Biochemist: The target here is a carrier domain-containing protein from Acetobacteraceae, and the site is awkward: greasy helical side chains lie among several acids. A binder has to bury oily surface and still satisfy those negative charges. The starting binder is a nanobody, and both chains are numbered sequentially as shown.
Target: MSRDGTTLRALLAEALRNNPVIDLSAPDVLARLDNPDADCAFDEVAMDSLGRLETCIWMEVNAAIPLREAEMLDHPGLMALATHLAARG
Starting nanobody: QVQLVETGGGLVQAGGSLRLSCATSGFITDDQRPGWYRQAPGKERELVASIYVRGRTGYADSVKGRFTISRDNAKNTISLEMNSLKPDDTAVYYCNIRELRYNGRENWGQGTQVTVSS

Structure prediction before any mutation:
Amino acid sequence: MSRDGTTLRALLAEALRNNPVIDLSAPDVLARLDNPDADCAFDEVAMDSLGRLETCIWMEVNAAIPLREAEMLDHPGLMALATHLAARG
Amino acid sequence: QVQLVETGGGLVQAGGSLRLSCATSGFITDDQRPGWYRQAPGKERELVASIYVRGRTGYADSVKGRFTISRDNAKNTISLEMNSLKPDDTAVYYCNIRELRYNGRENWGQGTQVTVSS
Repeated sequence: MSRDGTTLRALLAEALRNNPVIDLSAPDVLARLDNPDADCAFDEVAMDSLGRLETCIWMEVNAAIPLREAEMLDHPGLMALATHLAARG
Repeated sequence: QVQLVETGGGLVQAGGSLRLSCATSGFITDDQRPGWYRQAPGKERELVASIYVRGRTGYADSVKGRFTISRDNAKNTISLEMNSLKPDDTAVYYCNIRELRYNGRENWGQGTQVTVSS
């Protein structure tokens, strides 16, 4: 099954909305998550190793997309990670 | 609905250790994430340790290297070993099971008090 970067960004944004340990309270973060053309760097949401683990597990369980914490470290925002996942095949 | 009962809290001197246990009323599935939260007075509840299927664990930075979460599926028990305790670890500790599907529904115990004296 193929997925494009827009779909993958939307799934990652949903993973962030369901992440119990990150901070979505910064101005306009929630609006940016809803905007398919907007980015959000993971350091804007206080992402740490526990937050990355929660994101990886959400993506595996809900989207059937394997995601490693190292991939989030190498691609530290919604758009960069979505682009990486779309290319990963 | 899974029922959760915490035990093992108490008063301990700084530098000391405690082991918390959480008895669960049923088998914990691969779609569930057991974890330990804590809440100090006047603060928001925070996740301090989580454990997933195949033994992946996560820890808040404030407890890494000092706390260890484990589970015993045969006994339906989730444990938190807490070493090198500091006064800042004083809180009510809650066992929690979070459903991993979509909305992240959570089940909570009633909590056990941990007090670390300086």
What does the starting template do at this site?

Structural biologist: On the target, L50, L53, I57 and V61 offer greasy surface, while E14, E54 and E60 bring negative charge. In the binder, R33 in CDR1 pairs with E54, and R54 in CDR2 pairs with E60. Y52 rests on L53 and I57, and L100 in CDR3 covers I57 and V61. All of this is computed: the structures are models, and the binding outcomes are estimates from predicted interface scores, not measurements.

Biochemist: Step 1 is R54T, in CDR2. It trades a long, positively charged side chain for a short, neutral one. What happens?

Structural biologist: R54T is expected to be a weaker binder, so the template keeps R54. In the template, R54 forms a salt bridge with the target's E60. With T54, the model no longer settles on a reliable docking, so there are no new contacts to read. Threonine has no charge to offer E60, which probably contributes to the loss.

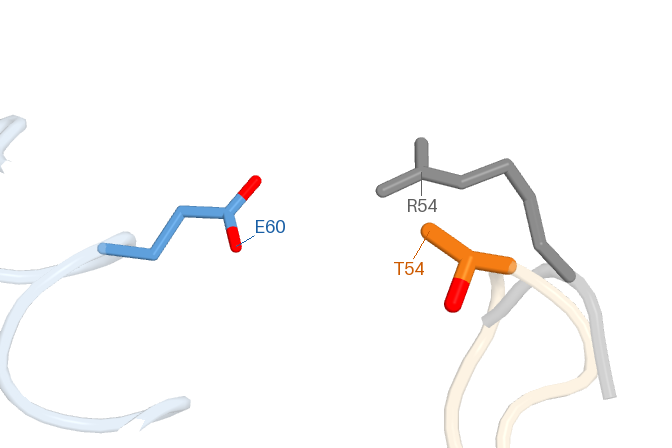
The replacement R54T, with the old side chain in gray, the new one in orange and the target's E60 in blue. Throughout, dashed lines are the polar contacts of just the one model drawn; the description keeps to bonds found in a majority of the models.

Biochemist: Step 2 moves to CDR3 with Y102W, one aromatic ring for a larger one.

Structural biologist: No real change is predicted, and Y102 stays. Y102 only grazes the target's N62. W102 reaches much further, lying against E14, W58 and N62, with its backbone hydrogen-bonded to N62. Those added contacts would suggest a gain, and nothing in them explains why none is predicted.

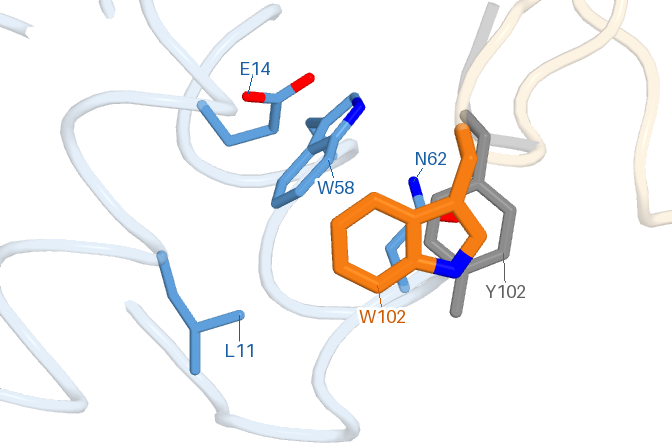
The replacement Y102W, with the target's L11, E14, W58 and N62.

Biochemist: Step 3 is Y52F, in CDR2. The ring stays and only the hydroxyl goes.

Structural biologist: That is a predicted loss, so Y52 remains. Y52 packs against the target's L53 and I57 and hydrogen-bonds to E54. F52 can still offer a greasy ring but cannot make that hydrogen bond, a likely reason for the drop. The docking itself becomes uncertain in the model, so F52's own contacts can't be read.

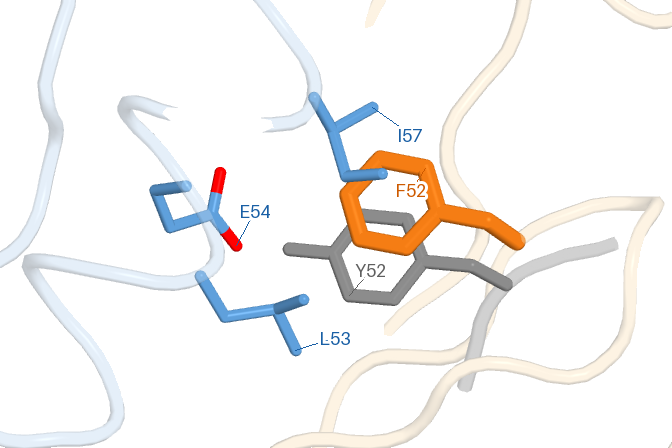
The replacement Y52F, with the target's L53, E54 and I57.

Biochemist: Step 4 is L100V, in CDR3. Both side chains are greasy, but valine is smaller.

Structural biologist: L100V is expected to be a far weaker binder, and the template is unchanged. L100 sits on the target's I57 and V61, and its backbone hydrogen-bonds to N62. The model finds no dependable placement for the valine version. Valine keeps the greasy character, so the lost size is the likelier culprit.

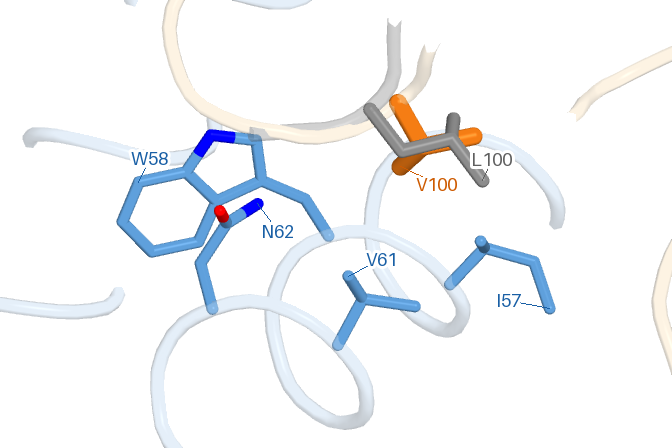
The replacement L100V, with the target's I57, W58, V61 and N62.

Biochemist: Step 5 is R33K, in CDR1, with the positive charge preserved.

Structural biologist: A large loss is predicted, and R33 stays. R33 forms a salt bridge with the target's E54. K33 carries the same charge, yet the modelled complex loses its defined docking. Charge alone therefore seems not to be enough here; arginine's broader, flatter charged group may matter.

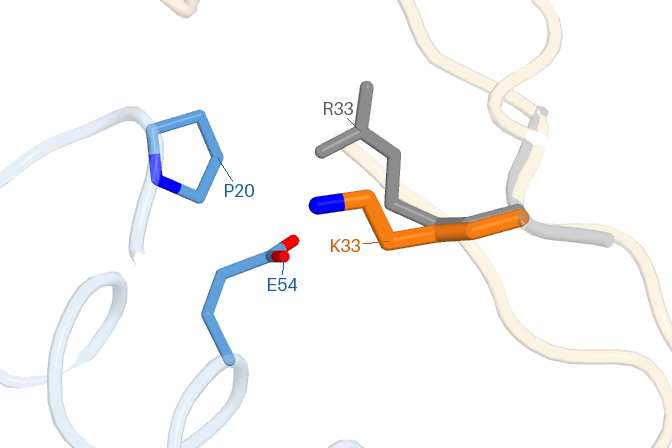
The replacement R33K, laid onto the earlier design's pose, with the target's P20 and E54.

Biochemist: Step 6 is Y59P, near the end of CDR2, putting a rigid residue where an aromatic one was.

Structural biologist: Y59P is predicted to bind far more weakly, so Y59 is kept. The tyrosine makes only marginal contact with the target's S49 and L50, and the proline version has no trustworthy docking. With so little contact to lose, the harm more plausibly comes from proline constraining the binder's own backbone.

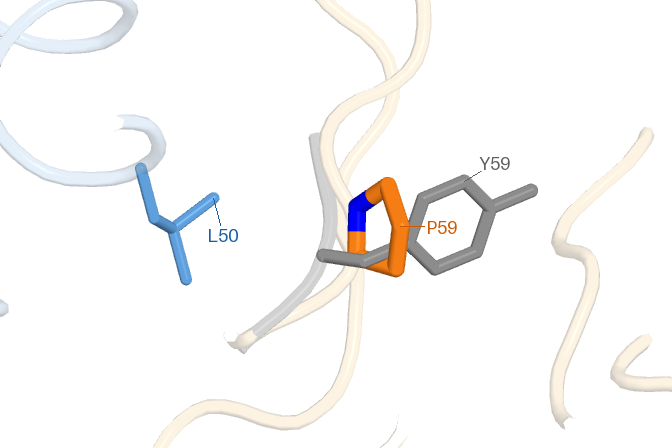
The replacement Y59P, laid onto the earlier design's pose, with the target's L50.

Biochemist: Step 7 returns to position 52 with Y52N, which is polar but has no ring.

Structural biologist: This one is expected to be a much weaker binder, and Y52 stays again. The tyrosine's packing on the target's L53 and I57 and its hydrogen bond to E54 give way to an unresolved docking. Asparagine is polar, but it lacks the ring that covers those greasy residues, which probably costs it dearly.

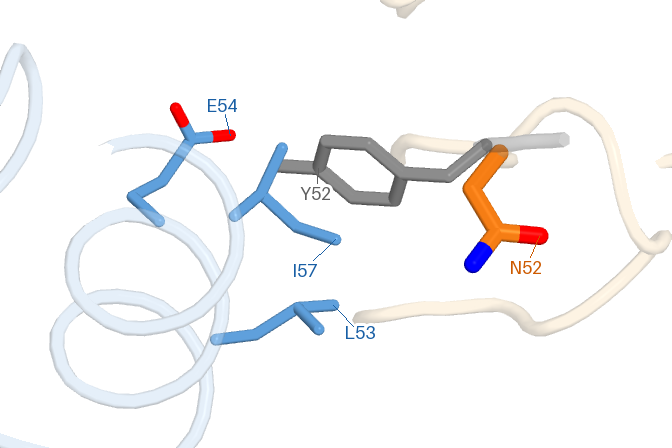
The replacement Y52N, laid onto the earlier design's pose, with the target's L53, E54 and I57.

Biochemist: Step 8 is G104S, in CDR3, a change of only a few atoms.

Structural biologist: Even so, the predicted loss is large, and G104 remains. G104 lies at the edge of the interface, just touching the target's N18. The serine version gives no reliable docking. Glycine allows backbone shapes that other residues resist, so a disturbed loop is a reasonable guess, though the contacts cannot confirm it.

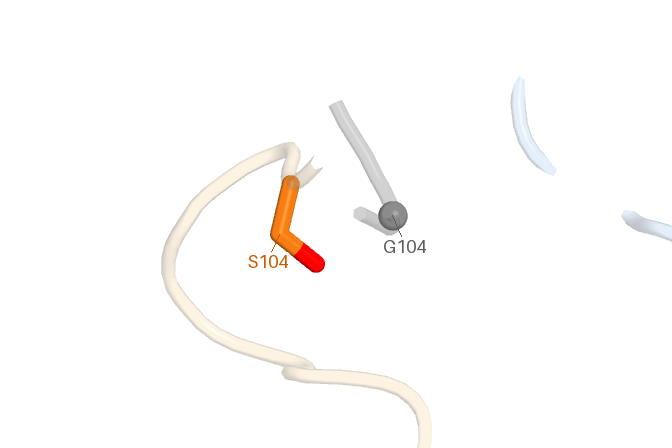
The replacement G104S, laid onto the earlier design's pose, where no target residue is close enough to be drawn.

Biochemist: Step 9 is Y102R, so position 102 now gets a long, positively charged side chain.

Structural biologist: Y102R is expected to be a stronger binder, and R102 joins the template. Where Y102 merely grazed N62, R102 packs on the target's E14, W58 and N62 and forms a salt bridge with E14. Its side chain and its backbone each hydrogen-bond to N62. W102 touched the same three residues without a predicted gain, so the charge opposite E14 is the likely difference. R98 also picks up a salt bridge with E54 in this model.

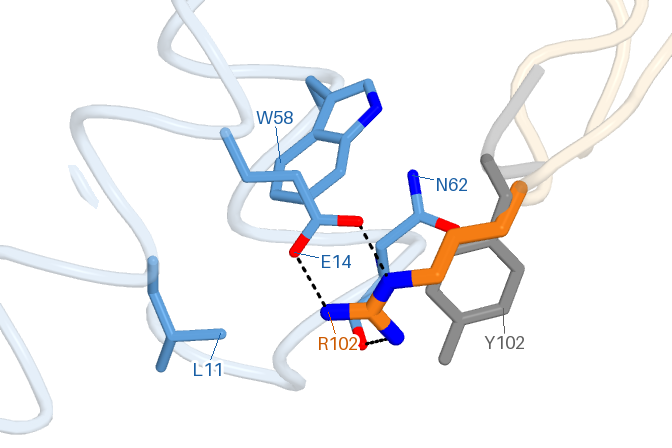
The replacement Y102R, with the target's L11, E14, W58 and N62.

Biochemist: Step 10 is R98L, in CDR3, on the template that carries R102. It swaps charge for grease.

Structural biologist: The result is a large predicted loss, so R98 stays. Its side chain hydrogen-bonds to the backbone of the target's N18, packs on P20 and pairs with E54. L98 leaves the model without a clear docking. Leucine could still pack, but it can make neither the hydrogen bond nor the salt bridge, which probably explains much of the damage.

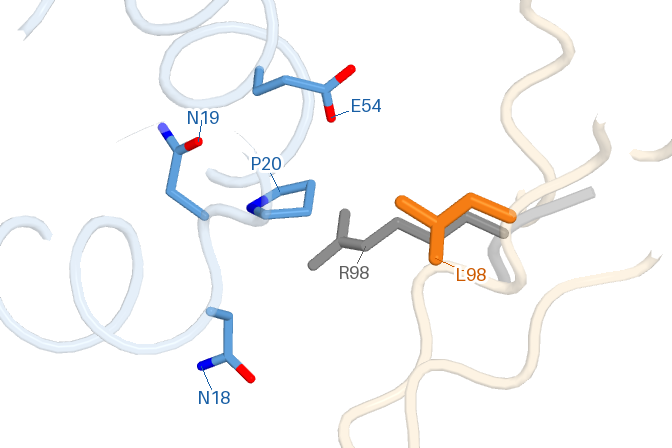
The replacement R98L, with the target's N18, N19, P20 and E54.

Biochemist: Step 11 tries Y52F again, now alongside R102.

Structural biologist: It is again expected to be a weaker binder, and Y52 is retained. This time the docking is readable. Y52 packs on the target's I57, while F52 touches I57, E60 and V61. More packing, then, but no predicted benefit. R102 also loses its side-chain hydrogen bond to the backbone of N62, which may contribute.

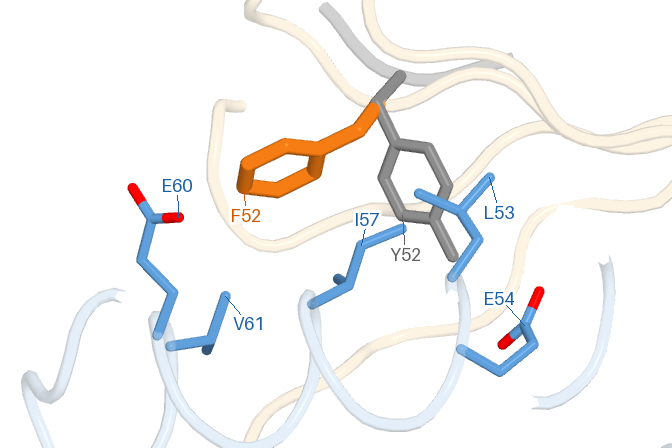
The replacement Y52F on the template with R102, with the target's L53, E54, I57, E60 and V61.

Biochemist: Step 12 is V53Y, in CDR2, a small greasy side chain exchanged for a large aromatic one with a hydroxyl.

Structural biologist: There is a predicted gain, and Y53 enters the template. V53 has no lasting contact with the target, whereas Y53 packs on I57, E60 and V61 and hydrogen-bonds to E60. A big ring with a polar tip plausibly suits a spot where grease meets an acid. Some packing shifts nearby: Y52 gains contact with E54, while R33 loses its packing there and R56 loses L53.

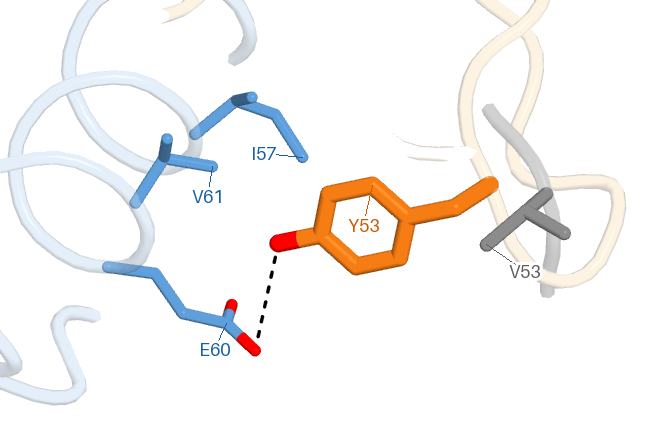
The replacement V53Y, with the target's I57, E60 and V61.

Biochemist: Step 13 is R56I, also in CDR2, removing a positive charge in favor of a branched greasy side chain.

Structural biologist: R56I is predicted to bind more strongly, so I56 is carried forward. That is not obvious from the contacts. R56 packs on the target's I57 and pairs with E60, while I56 packs on L53 instead. R98's salt bridge with E54 disappears too, and the binder's D61 again sits near the target's D48, like charge beside like. Grease meeting grease at L53 may help, but the listed contacts don't fully account for the gain.

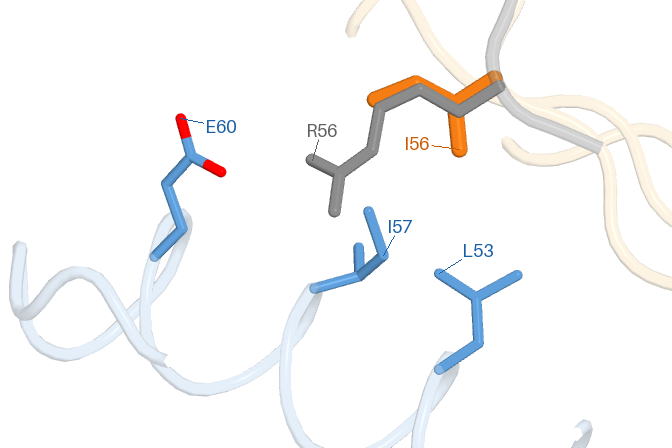
The replacement R56I, with the target's L53, I57 and E60.

Biochemist: Step 14 is Y53D, which puts an acid at position 53.

Structural biologist: It is expected to be a weaker binder, and Y53 stays. The tyrosine's packing on I57, E60 and V61 and its hydrogen bond to E60 all vanish, and D53 makes no lasting contact. Y52 also loses its packing on E54. A small, negative side chain can't replace the ring and would probably be repelled by E60.

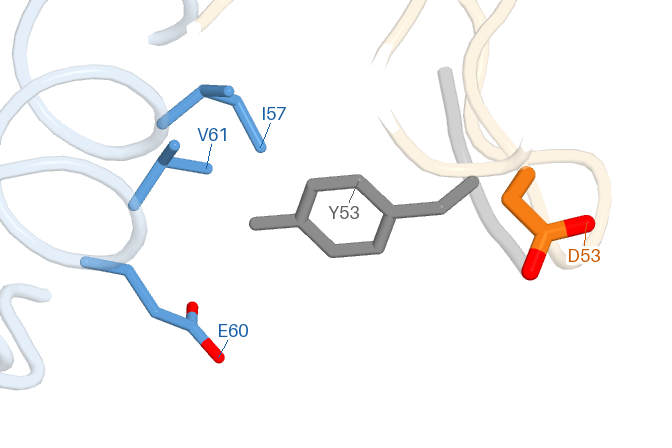
The replacement Y53D, with the target's I57, E60 and V61.

Biochemist: Step 15 is Y52H, still a ring, but smaller and more polar.

Structural biologist: A large loss is predicted, leaving Y52 in place. Y52 packs on the target's L53, E54 and I57 and hydrogen-bonds to E54; H52 keeps only I57. Neighbors suffer as well: Y53 loses its packing on I57 and V61, and R101 its side-chain hydrogen bond to the backbone of V61. Histidine's smaller, more polar ring seems a poor cover for this surface.

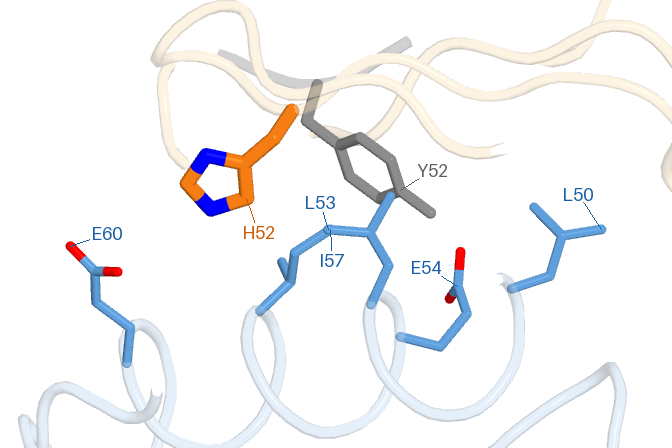
The replacement Y52H, with the target's L50, L53, E54, I57 and E60.

Biochemist: Step 16 is Y52F once more, now with Y53, I56 and R102 all present.

Structural biologist: It is again a predicted loss, and the template stands. F52 packs on the same L53, E54 and I57 as Y52 does, but the hydrogen bond to E54 is gone. That makes the missing hydroxyl the simplest explanation, although Y53 also loses contact with V61.

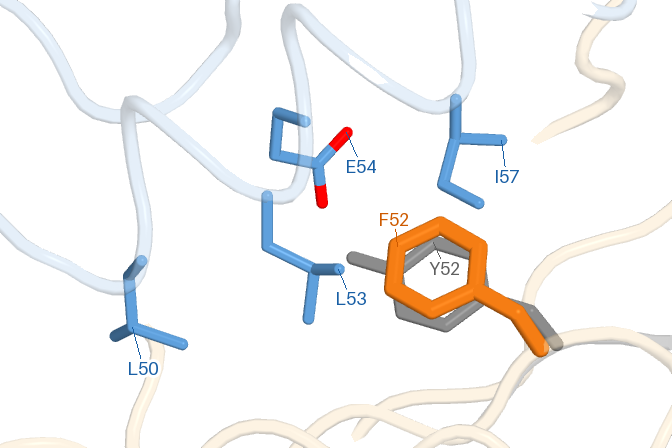
The replacement Y52F on the template with Y53, I56 and R102, with the target's L50, L53, E54 and I57.

Biochemist: So which design comes out best overall?

Structural biologist: The template carrying Y102R, V53Y and R56I, which is expected to be a far stronger binder than the starting design.
Final nanobody: QVQLVETGGGLVQAGGSLRLSCATSGFITDDQRPGWYRQAPGKERELVASIYYRGITGYADSVKGRFTISRDNAKNTISLEMNSLKPDDTAVYYCNIRELRRNGRENWGQGTQVTVSS

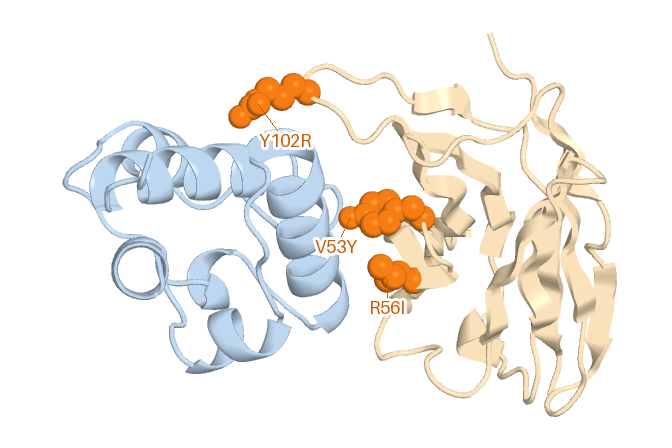
The whole final complex, with the target in pale blue, the binder in pale orange and the side chains that differ from the start as orange spheres.

Biochemist: What does this target want from a binder, then?

Structural biologist: The predictions favor a greasy center framed by well-placed polar groups. At position 52 they favor tyrosine, which covers L53 and I57 and hydrogen-bonds to E54; phenylalanine, asparagine and histidine are all predicted to be weaker. Position 53 favors tyrosine too, over both valine and aspartate, beside I57, V61 and E60. Position 100 wants leucine's full size against I57 and V61.

Arginine is favored at 33, facing E54, where lysine does not substitute. It is also favored at 98, reaching N18 and P20, and at 102, where it meets E14 and neither tyrosine nor tryptophan does as well. Position 56 favors isoleucine over arginine, though the reason is less certain, so a positive charge near an acid is not always the better choice. R54 is less clear: losing it hurts the starting design, yet it has no listed contact in the final model.

The things to avoid are an acid at 53, proline at 59 and a side chain at 104, where glycine is preferred even though it hardly meets the target.